Q: The target is the tail protein from Gallibacterium, possibly just one domain of it: MTKVKTDNQKTVTLTTKIKRGENTITDIVINKPNVFALKGLKLVDVLNVDVDAITKLLPRVTSPALTEMEIKSLDIVDFTELATSVITFFIKPDQLETA

The starting minibinder is: SDSVVDALEKLLSKNASGEDAKFLRKEIKKSEISETFVAFLFSLFKKSKDLKKAIKELRKLYATSVIAQAIARGDGDSDAFKRAKRLLKEAQ

Computed backbone of the complex, before any changes:
Amino acid sequence: MTKVKTDNQKTVTLTTKIKRGENTITDIVINKPNVFALKGLKLVDVLNVDVDAITKLLPRVTSPALTEMEIKSLDIVDFTELATSVITFFIKPDQLETA
Amino acid sequence: SDSVVDALEKLLSKNASGEDAKFLRKEIKKSEISETFVAFLFSLFKKSKDLKKAIKELRKLYATSVIAQAIARGDGDSDAFKRAKRLLKEAQ
Repeated sequence: MTKVKTDNQKTVTLTTKIKRGENTITDIVINKPNVFALKGLKLVDVLNVDVDAITKLLPRVTSPALTEMEIKSLDIVDFTELATSVITFFIKPDQLETA
Repeated sequence: SDSVVDALEKLLSKNASGEDAKFLRKEIKKSEISETFVAFLFSLFKKSKDLKKAIKELRKLYATSVIAQAIARGDGDSDAFKRAKRLLKEAQ
């Protein structure tokens, strides 16, 4: 049981590390968004991958919490993986599976 | 606008496999992907260390977005939804 929990959390390993002083951030835990995480945002903008909406949502749902500046500086592979992981929380697992 | 979409298509043509570039070109032209998102992608593609991987991840994101939007609208049986599920399986 060494896997990160998948029901309410996903872990993303960055391809480009983030430095904060002496610390290096490599693994980001994404928490399932609740209603408060969406405050001031429209769900339709999040699901349509609006850049401003995703950039404002990710700080509210990441551990460690990323800043908007860090998100804007991400490699596109890392940004895309974070966005996909967040949006997937709005899809039930059985809706991805055929019977 | 068309000019941003054209610039992205040229960048993809120079830097990606024909199949991946063709997919993104078709989906960008057919979908309601915002011009702001396209312009942001263009700027990030110019900086990416691995464009082939970036394009693969963008296919996953696009497919995931279409699936999530269809579910939110209650359109879980649309042709777009079924195609996006297939594309997501193929991108994994």

A: The structures and binding effects that follow may be plausible, but all are computed and none is measured.

Q: What do the binder substitutions I71W and L88K do in the first round?

A: They give a predicted loss, so the starting design remains the parent. Its I71 rests against target I91 and Q95, while its L88 only grazes target L96. Tryptophan may be too bulky for that spot, but the variant has no reliable pose, and either substitution could be responsible.

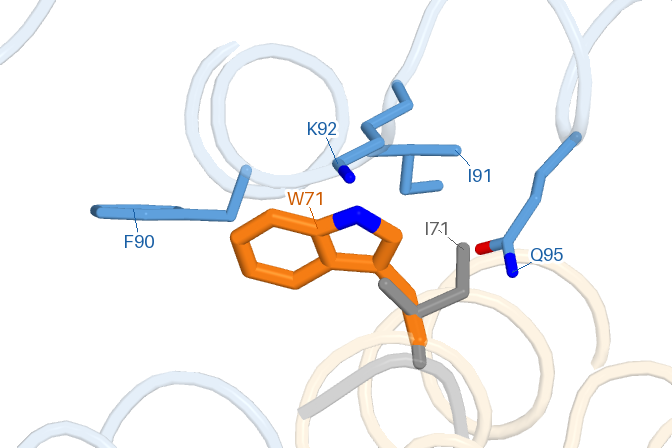
I71W near target I91 and Q95, with the old side chain in gray, the new one in orange and target residues in blue. Each close-up shows one of several predicted models, with close polar atoms joined by dashes; a bond that most other predictions lack is treated as absent in the text.

Q: What about F37L with I71F?

A: This pair also scores below the parent, and its placement is uncertain. Leucine shrinks the side chain covering target V49 and V51, while phenylalanine puts another aromatic beside target I91. Either could upset the fit.

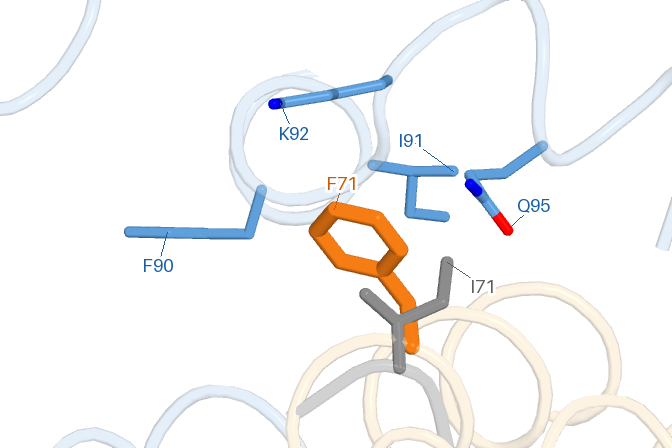
I71F beside target F90, I91, K92 and Q95.

Q: And K85L with L88R, both in the binder's fifth helix?

A: They are predicted to strengthen binding, and the variant becomes the parent. L85 gives up lysine's hydrogen bond to the backbone of target Q95, but keeps target L96 and adds A99. R88 lies against target L96 and hydrogen-bonds to target T88. Binder K60 also picks up target T84. Leucine plausibly suits the nonpolar patch while arginine reaches a polar partner, though their contributions can't be separated.

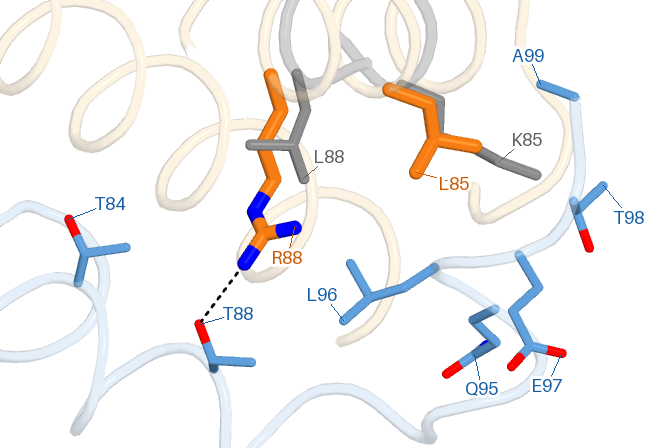
K85L and L88R near target T88, Q95, L96 and A99.

Q: How do T64K and I71L fare?

A: The result is a large predicted loss. In the parent, T64 sits against target T84 and I87, where a long, charged lysine may not fit. I71L is the milder change chemically, but no dependable pose shows what either does.

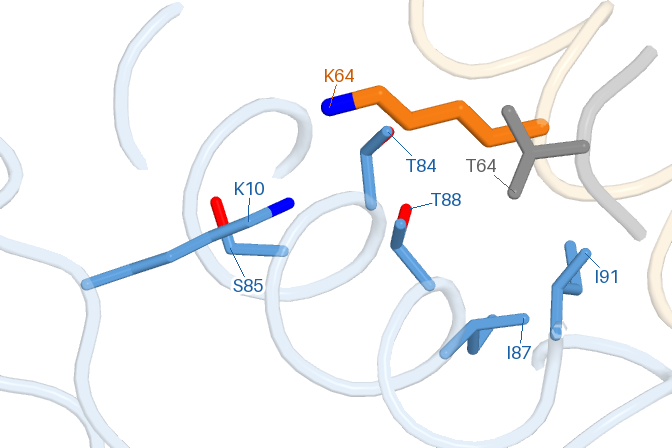
T64K, overlaid on the parent's pose, near target T84, I87 and T88.

Q: What happens with K47R and S65F?

A: They score far below the parent, with no trustworthy pose. Binder K47 only brushes target D75, and arginine keeps its charge. S65 hydrogen-bonds to the backbone of target L47, so phenylalanine, which is much larger and lacks the hydroxyl, is the likelier culprit.

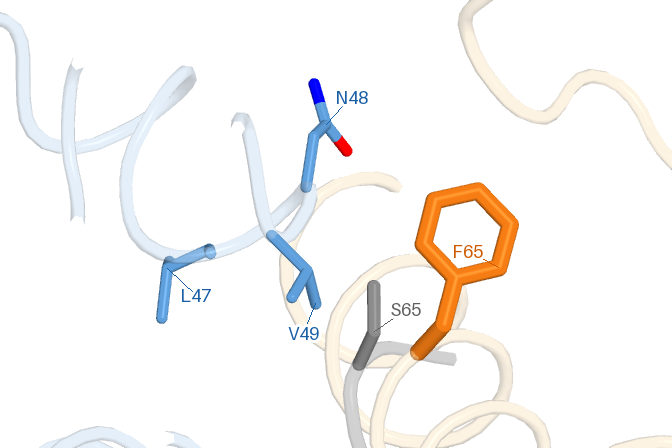
S65F beside target L47, N48 and V49.

Q: Next come L41F and L58A?

A: Together they are predicted to weaken binding sharply. The parent's L41 contacts target I76, and its L58 skims target T80. Enlarging one leucine and trimming the other might disturb how the binder's third and fourth helices fit together, but the variant's geometry is unresolved.

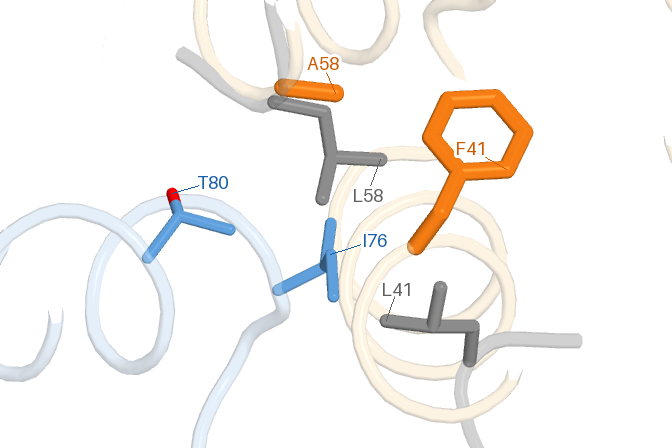
L41F and L58A, overlaid on the parent's pose, with target I76 and T80.

Q: What of E57I with L61A?

A: A large predicted loss follows, again without a reliable pose. E57 makes only glancing contacts, whereas L61 nestles among target V49, T80, A83 and T84. Alanine would probably leave a hollow there, although E57I may contribute too.

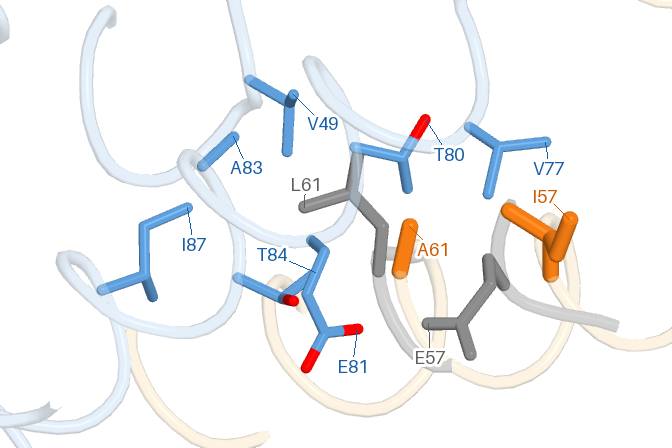
L61A and E57I near target V49, V77, T80, A83 and T84.

Q: And S48G with L85E?

A: This variant falls far below the parent and can't be placed with confidence. Binder S48, in a loop, lightly touches target D75 and I76, and glycine may loosen that loop. Glutamate replaces the leucine against target L96 and A99, bringing negative charge to a nonpolar patch near target E97.

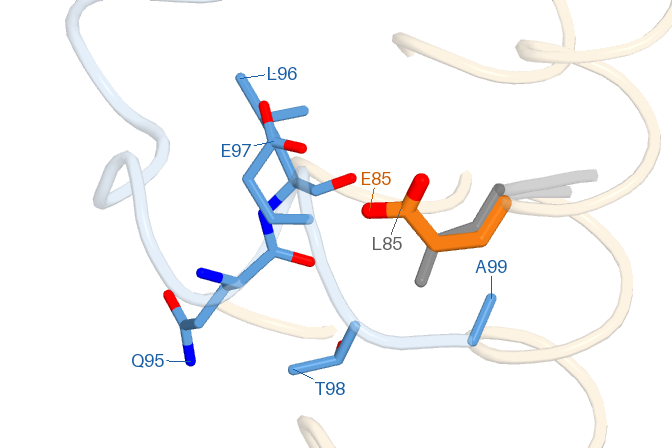
L85E near target L96, E97 and A99.

Q: Suppose L85E is paired with F37L instead?

A: The predicted loss is again large, and the pose uncertain. F37L alters the contact with target V49 and V51, while L85E removes the leucine beside target L96. Each has now appeared in two losing pairs, which casts suspicion on both without isolating either.

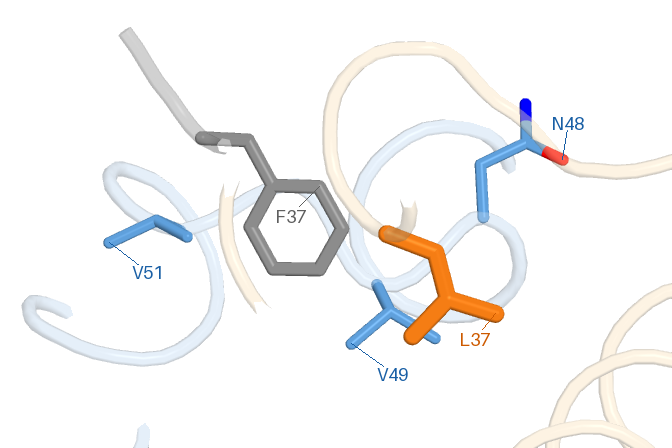
F37L, overlaid on the parent's pose, with target N48, V49 and V51.

Q: How about I71Q with L85W?

A: They score about level with the parent, which stays. Q71 keeps target I91 and trades its Q95 contact for a hydrogen bond to the target's K92 backbone. W85 keeps target L96 and reaches I91 instead of A99. Elsewhere, binder F45 gains target I76, but binder F40, A68 and R88 lose contacts with target K72, I91 and L96, respectively. The changes may simply cancel.

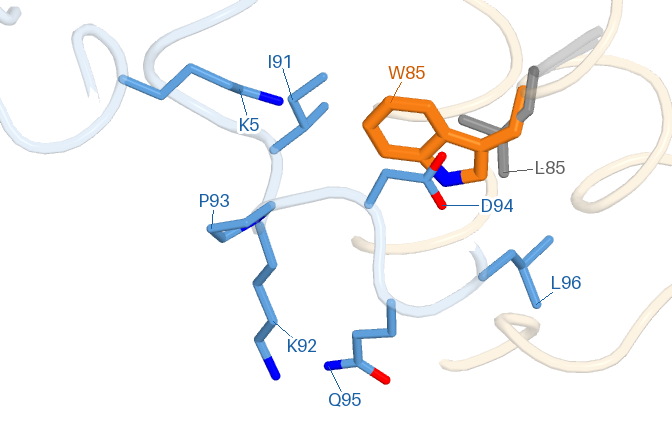
L85W near target I91, Q95 and L96.

Q: What do F37S and K53R do?

A: They bring a predicted gain and are carried forward. S37 lets go of target V49 but still touches V51 and now hydrogen-bonds to its backbone, which neither a phenylalanine nor a leucine side chain can do. R53 rests on target V77 as lysine did. Binder Y62 takes up target V49, binder L41 shifts from target I76 to V51, and binder L85 loses target A99. The new hydrogen bond is an appealing explanation, but K53R may share the credit.

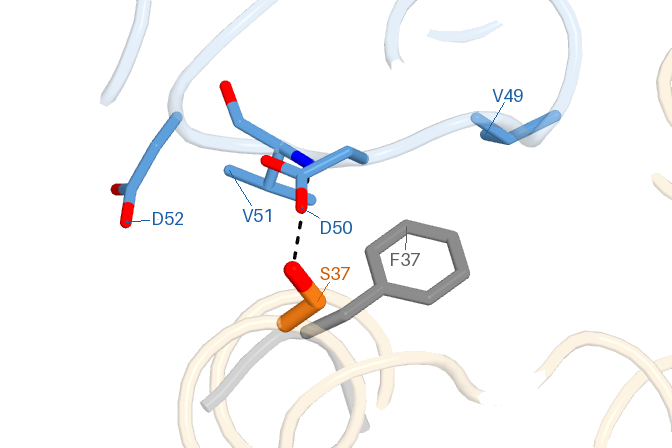
F37S beside target V49, D50, V51 and D52.

Q: Does Y62M with F81H change anything?

A: Predicted binding is essentially unchanged, and the parent is kept. M62 only skims target V49, where tyrosine made firmer contact, and H81 stays as marginal to target Q95 as phenylalanine was. Binder F45 gains target I76 while binder L41 loses target V51. Tyrosine's contact seems dispensable here.

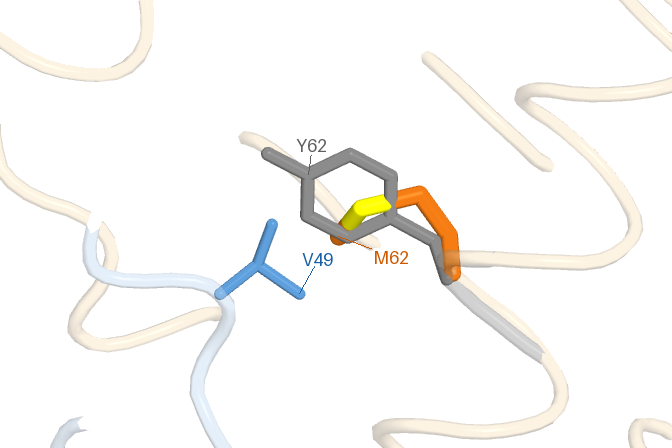
Y62M next to target V49.

Q: And L44M with L58Q?

A: It is roughly a tie, so neither is adopted. M44 keeps target I76 and F79 and adds L74. Q58 keeps target T80, hydrogen-bonds to it and also reaches I76. Binder R53 forms a salt bridge with target E81, but binder E57, now against target T80, comes close to that same negative charge, and binder L41 loses target F79. These costs may offset the added contacts.

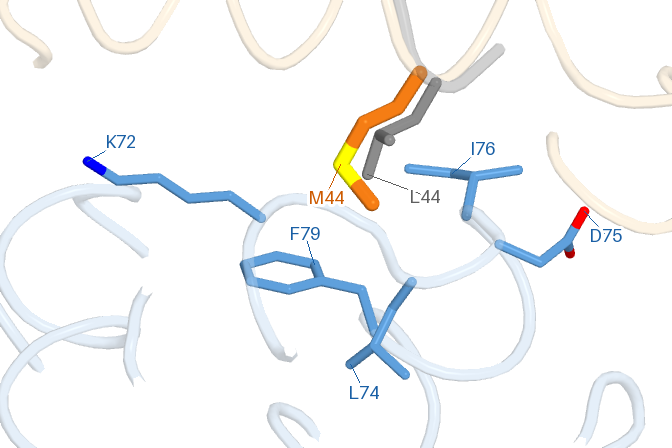
L44M near target L74, I76 and F79.

Q: What about R53L and L85V?

A: The pair scores about the same as the parent, which is retained. L53 meets target V77 as arginine did, suggesting that this contact needs hydrocarbon more than charge. V85 holds target L96 but loses T98, while binder F45 and F81 pick up target I76 and Q95, respectively.

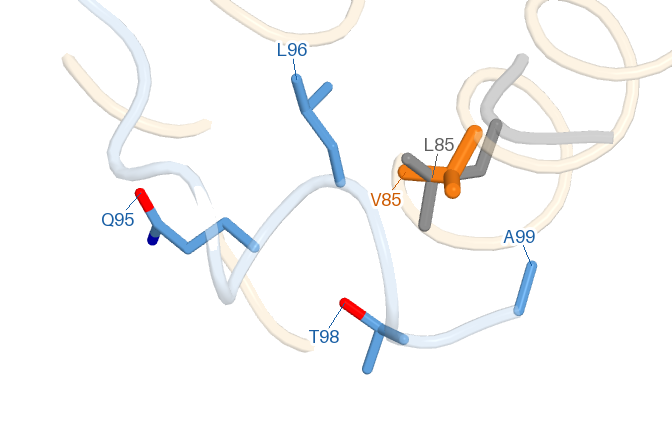
L85V near target Q95, L96 and T98.

Q: How does A54K with L85F turn out?

A: It is predicted to weaken binding greatly, and yields no credible pose. A54 lies at the edge of target I76 and V77, perhaps with little room for lysine. Phenylalanine replaces the leucine against target L96 and T98. Since the larger tryptophan is tolerated there in another pair, A54K looks more suspect, though that is an inference.

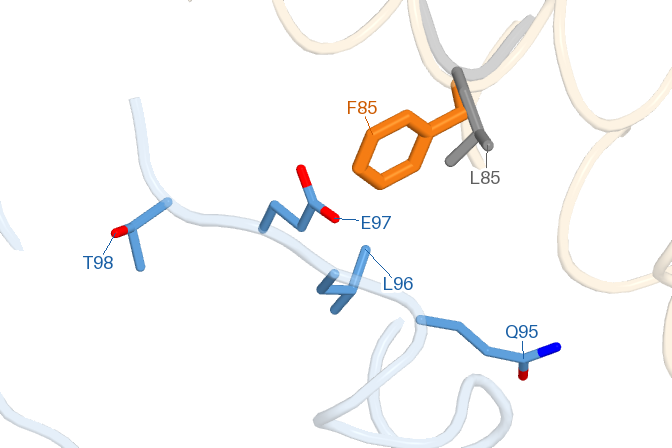
L85F near target Q95, L96 and T98.

Q: What comes of L51P with I71L?

A: They score above the parent and both are kept. Binder position 51 has no lasting target contact before or after, and L71 retains target Q95 while losing I91, so the contacts don't explain the gain. Proline might steady the start of the fourth helix. Because I71L is tolerated here, T64K becomes the likelier cause of their earlier joint loss.

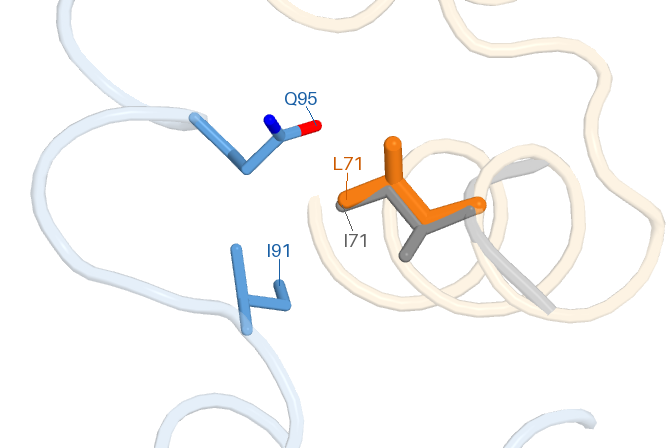
I71L beside target I91 and Q95.

Q: And L61D with L71A?

A: They produce a large predicted loss and no reliable pose. Aspartate would bury a charge where leucine meets target V49, T80, A83 and T84, and alanine shortens the reach toward target Q95. Both variants that replace binder L61 fare badly, consistent with a need for nonpolar bulk there, though each carries a second substitution.

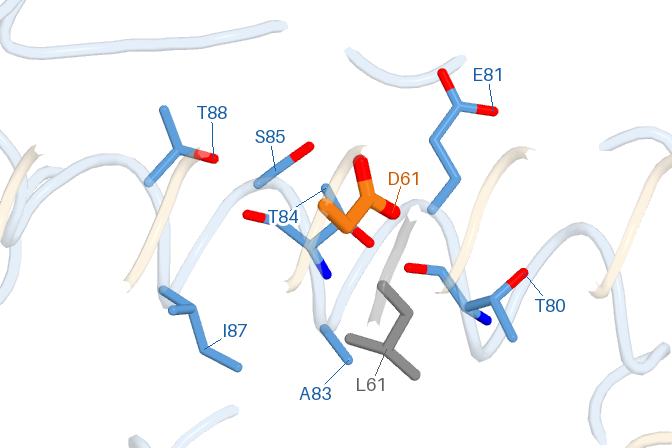
L61D, overlaid on the parent's pose, near target T80, E81, A83 and T84.

Q: What do A16I and G18K do?

A: They give a predicted gain and form the new parent. Neither binder position, in a loop and the second helix respectively, holds a contact with the target before or after, so the interface offers no explanation. Replacing glycine may stabilize that helix.

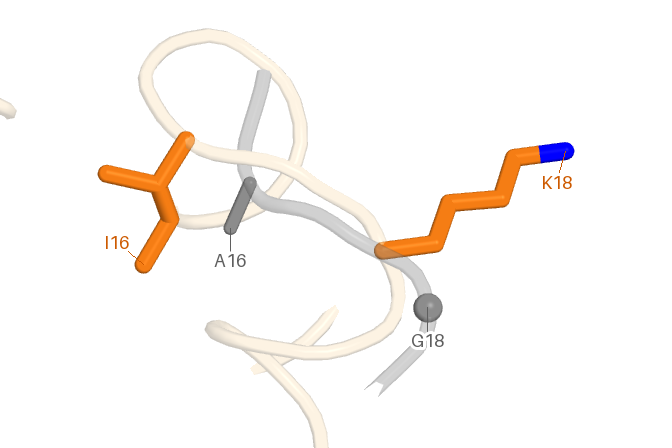
A16I and G18K, with no target residue close enough to be drawn.

Q: Which design is best overall?

A: That last one, which scores far above the start and has a confidently modelled interface. It carries A16I, G18K, F37S, L51P, K53R, I71L, K85L and L88R, giving this sequence: SDSVVDALEKLLSKNISKEDAKFLRKEIKKSEISETSVAFLFSLFKKSKDPKRAIKELRKLYATSVIAQALARGDGDSDAFKRALRLRKEAQ

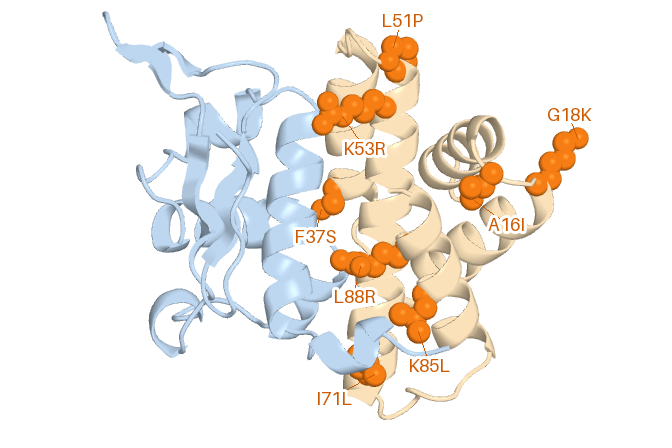
The final complex, with the target pale blue, the binder pale orange and side chains that differ from the start as orange spheres.

Q: So what does this target want from a binder?

A: The predictions favor a largely nonpolar face held by a few hydrogen bonds. Binder L61 sits centrally among target V49, T80, A83 and T84, while binder F40, L41 and L44 together cover target V51, I76 and F79. Compact residues seem to suit binder positions 54, 64 and 68, facing target I76, I87 and L47, respectively. Binder I67 and L71 meet target I91, a contact that L71 shows again in the final model. Binder position 85 appears to prefer a hydrophobic side chain against target L96, with R88 alongside.

Small polar side chains are favored at binder positions 37 and 65, where serines bond to the backbone of target V51 and L47. Binder Q69 and K89 add hydrogen bonds to target N48 and the L96 backbone.

The predictions argue against shrinking or charging binder position 61, lysine at 54 or 64, aromatics at 65 or 71, glutamate at 85 and leucine at 37. All these lessons come from paired substitutions, so each is tentative. Extra contacts alone don't guarantee a predicted gain, and changes away from the interface can supply one.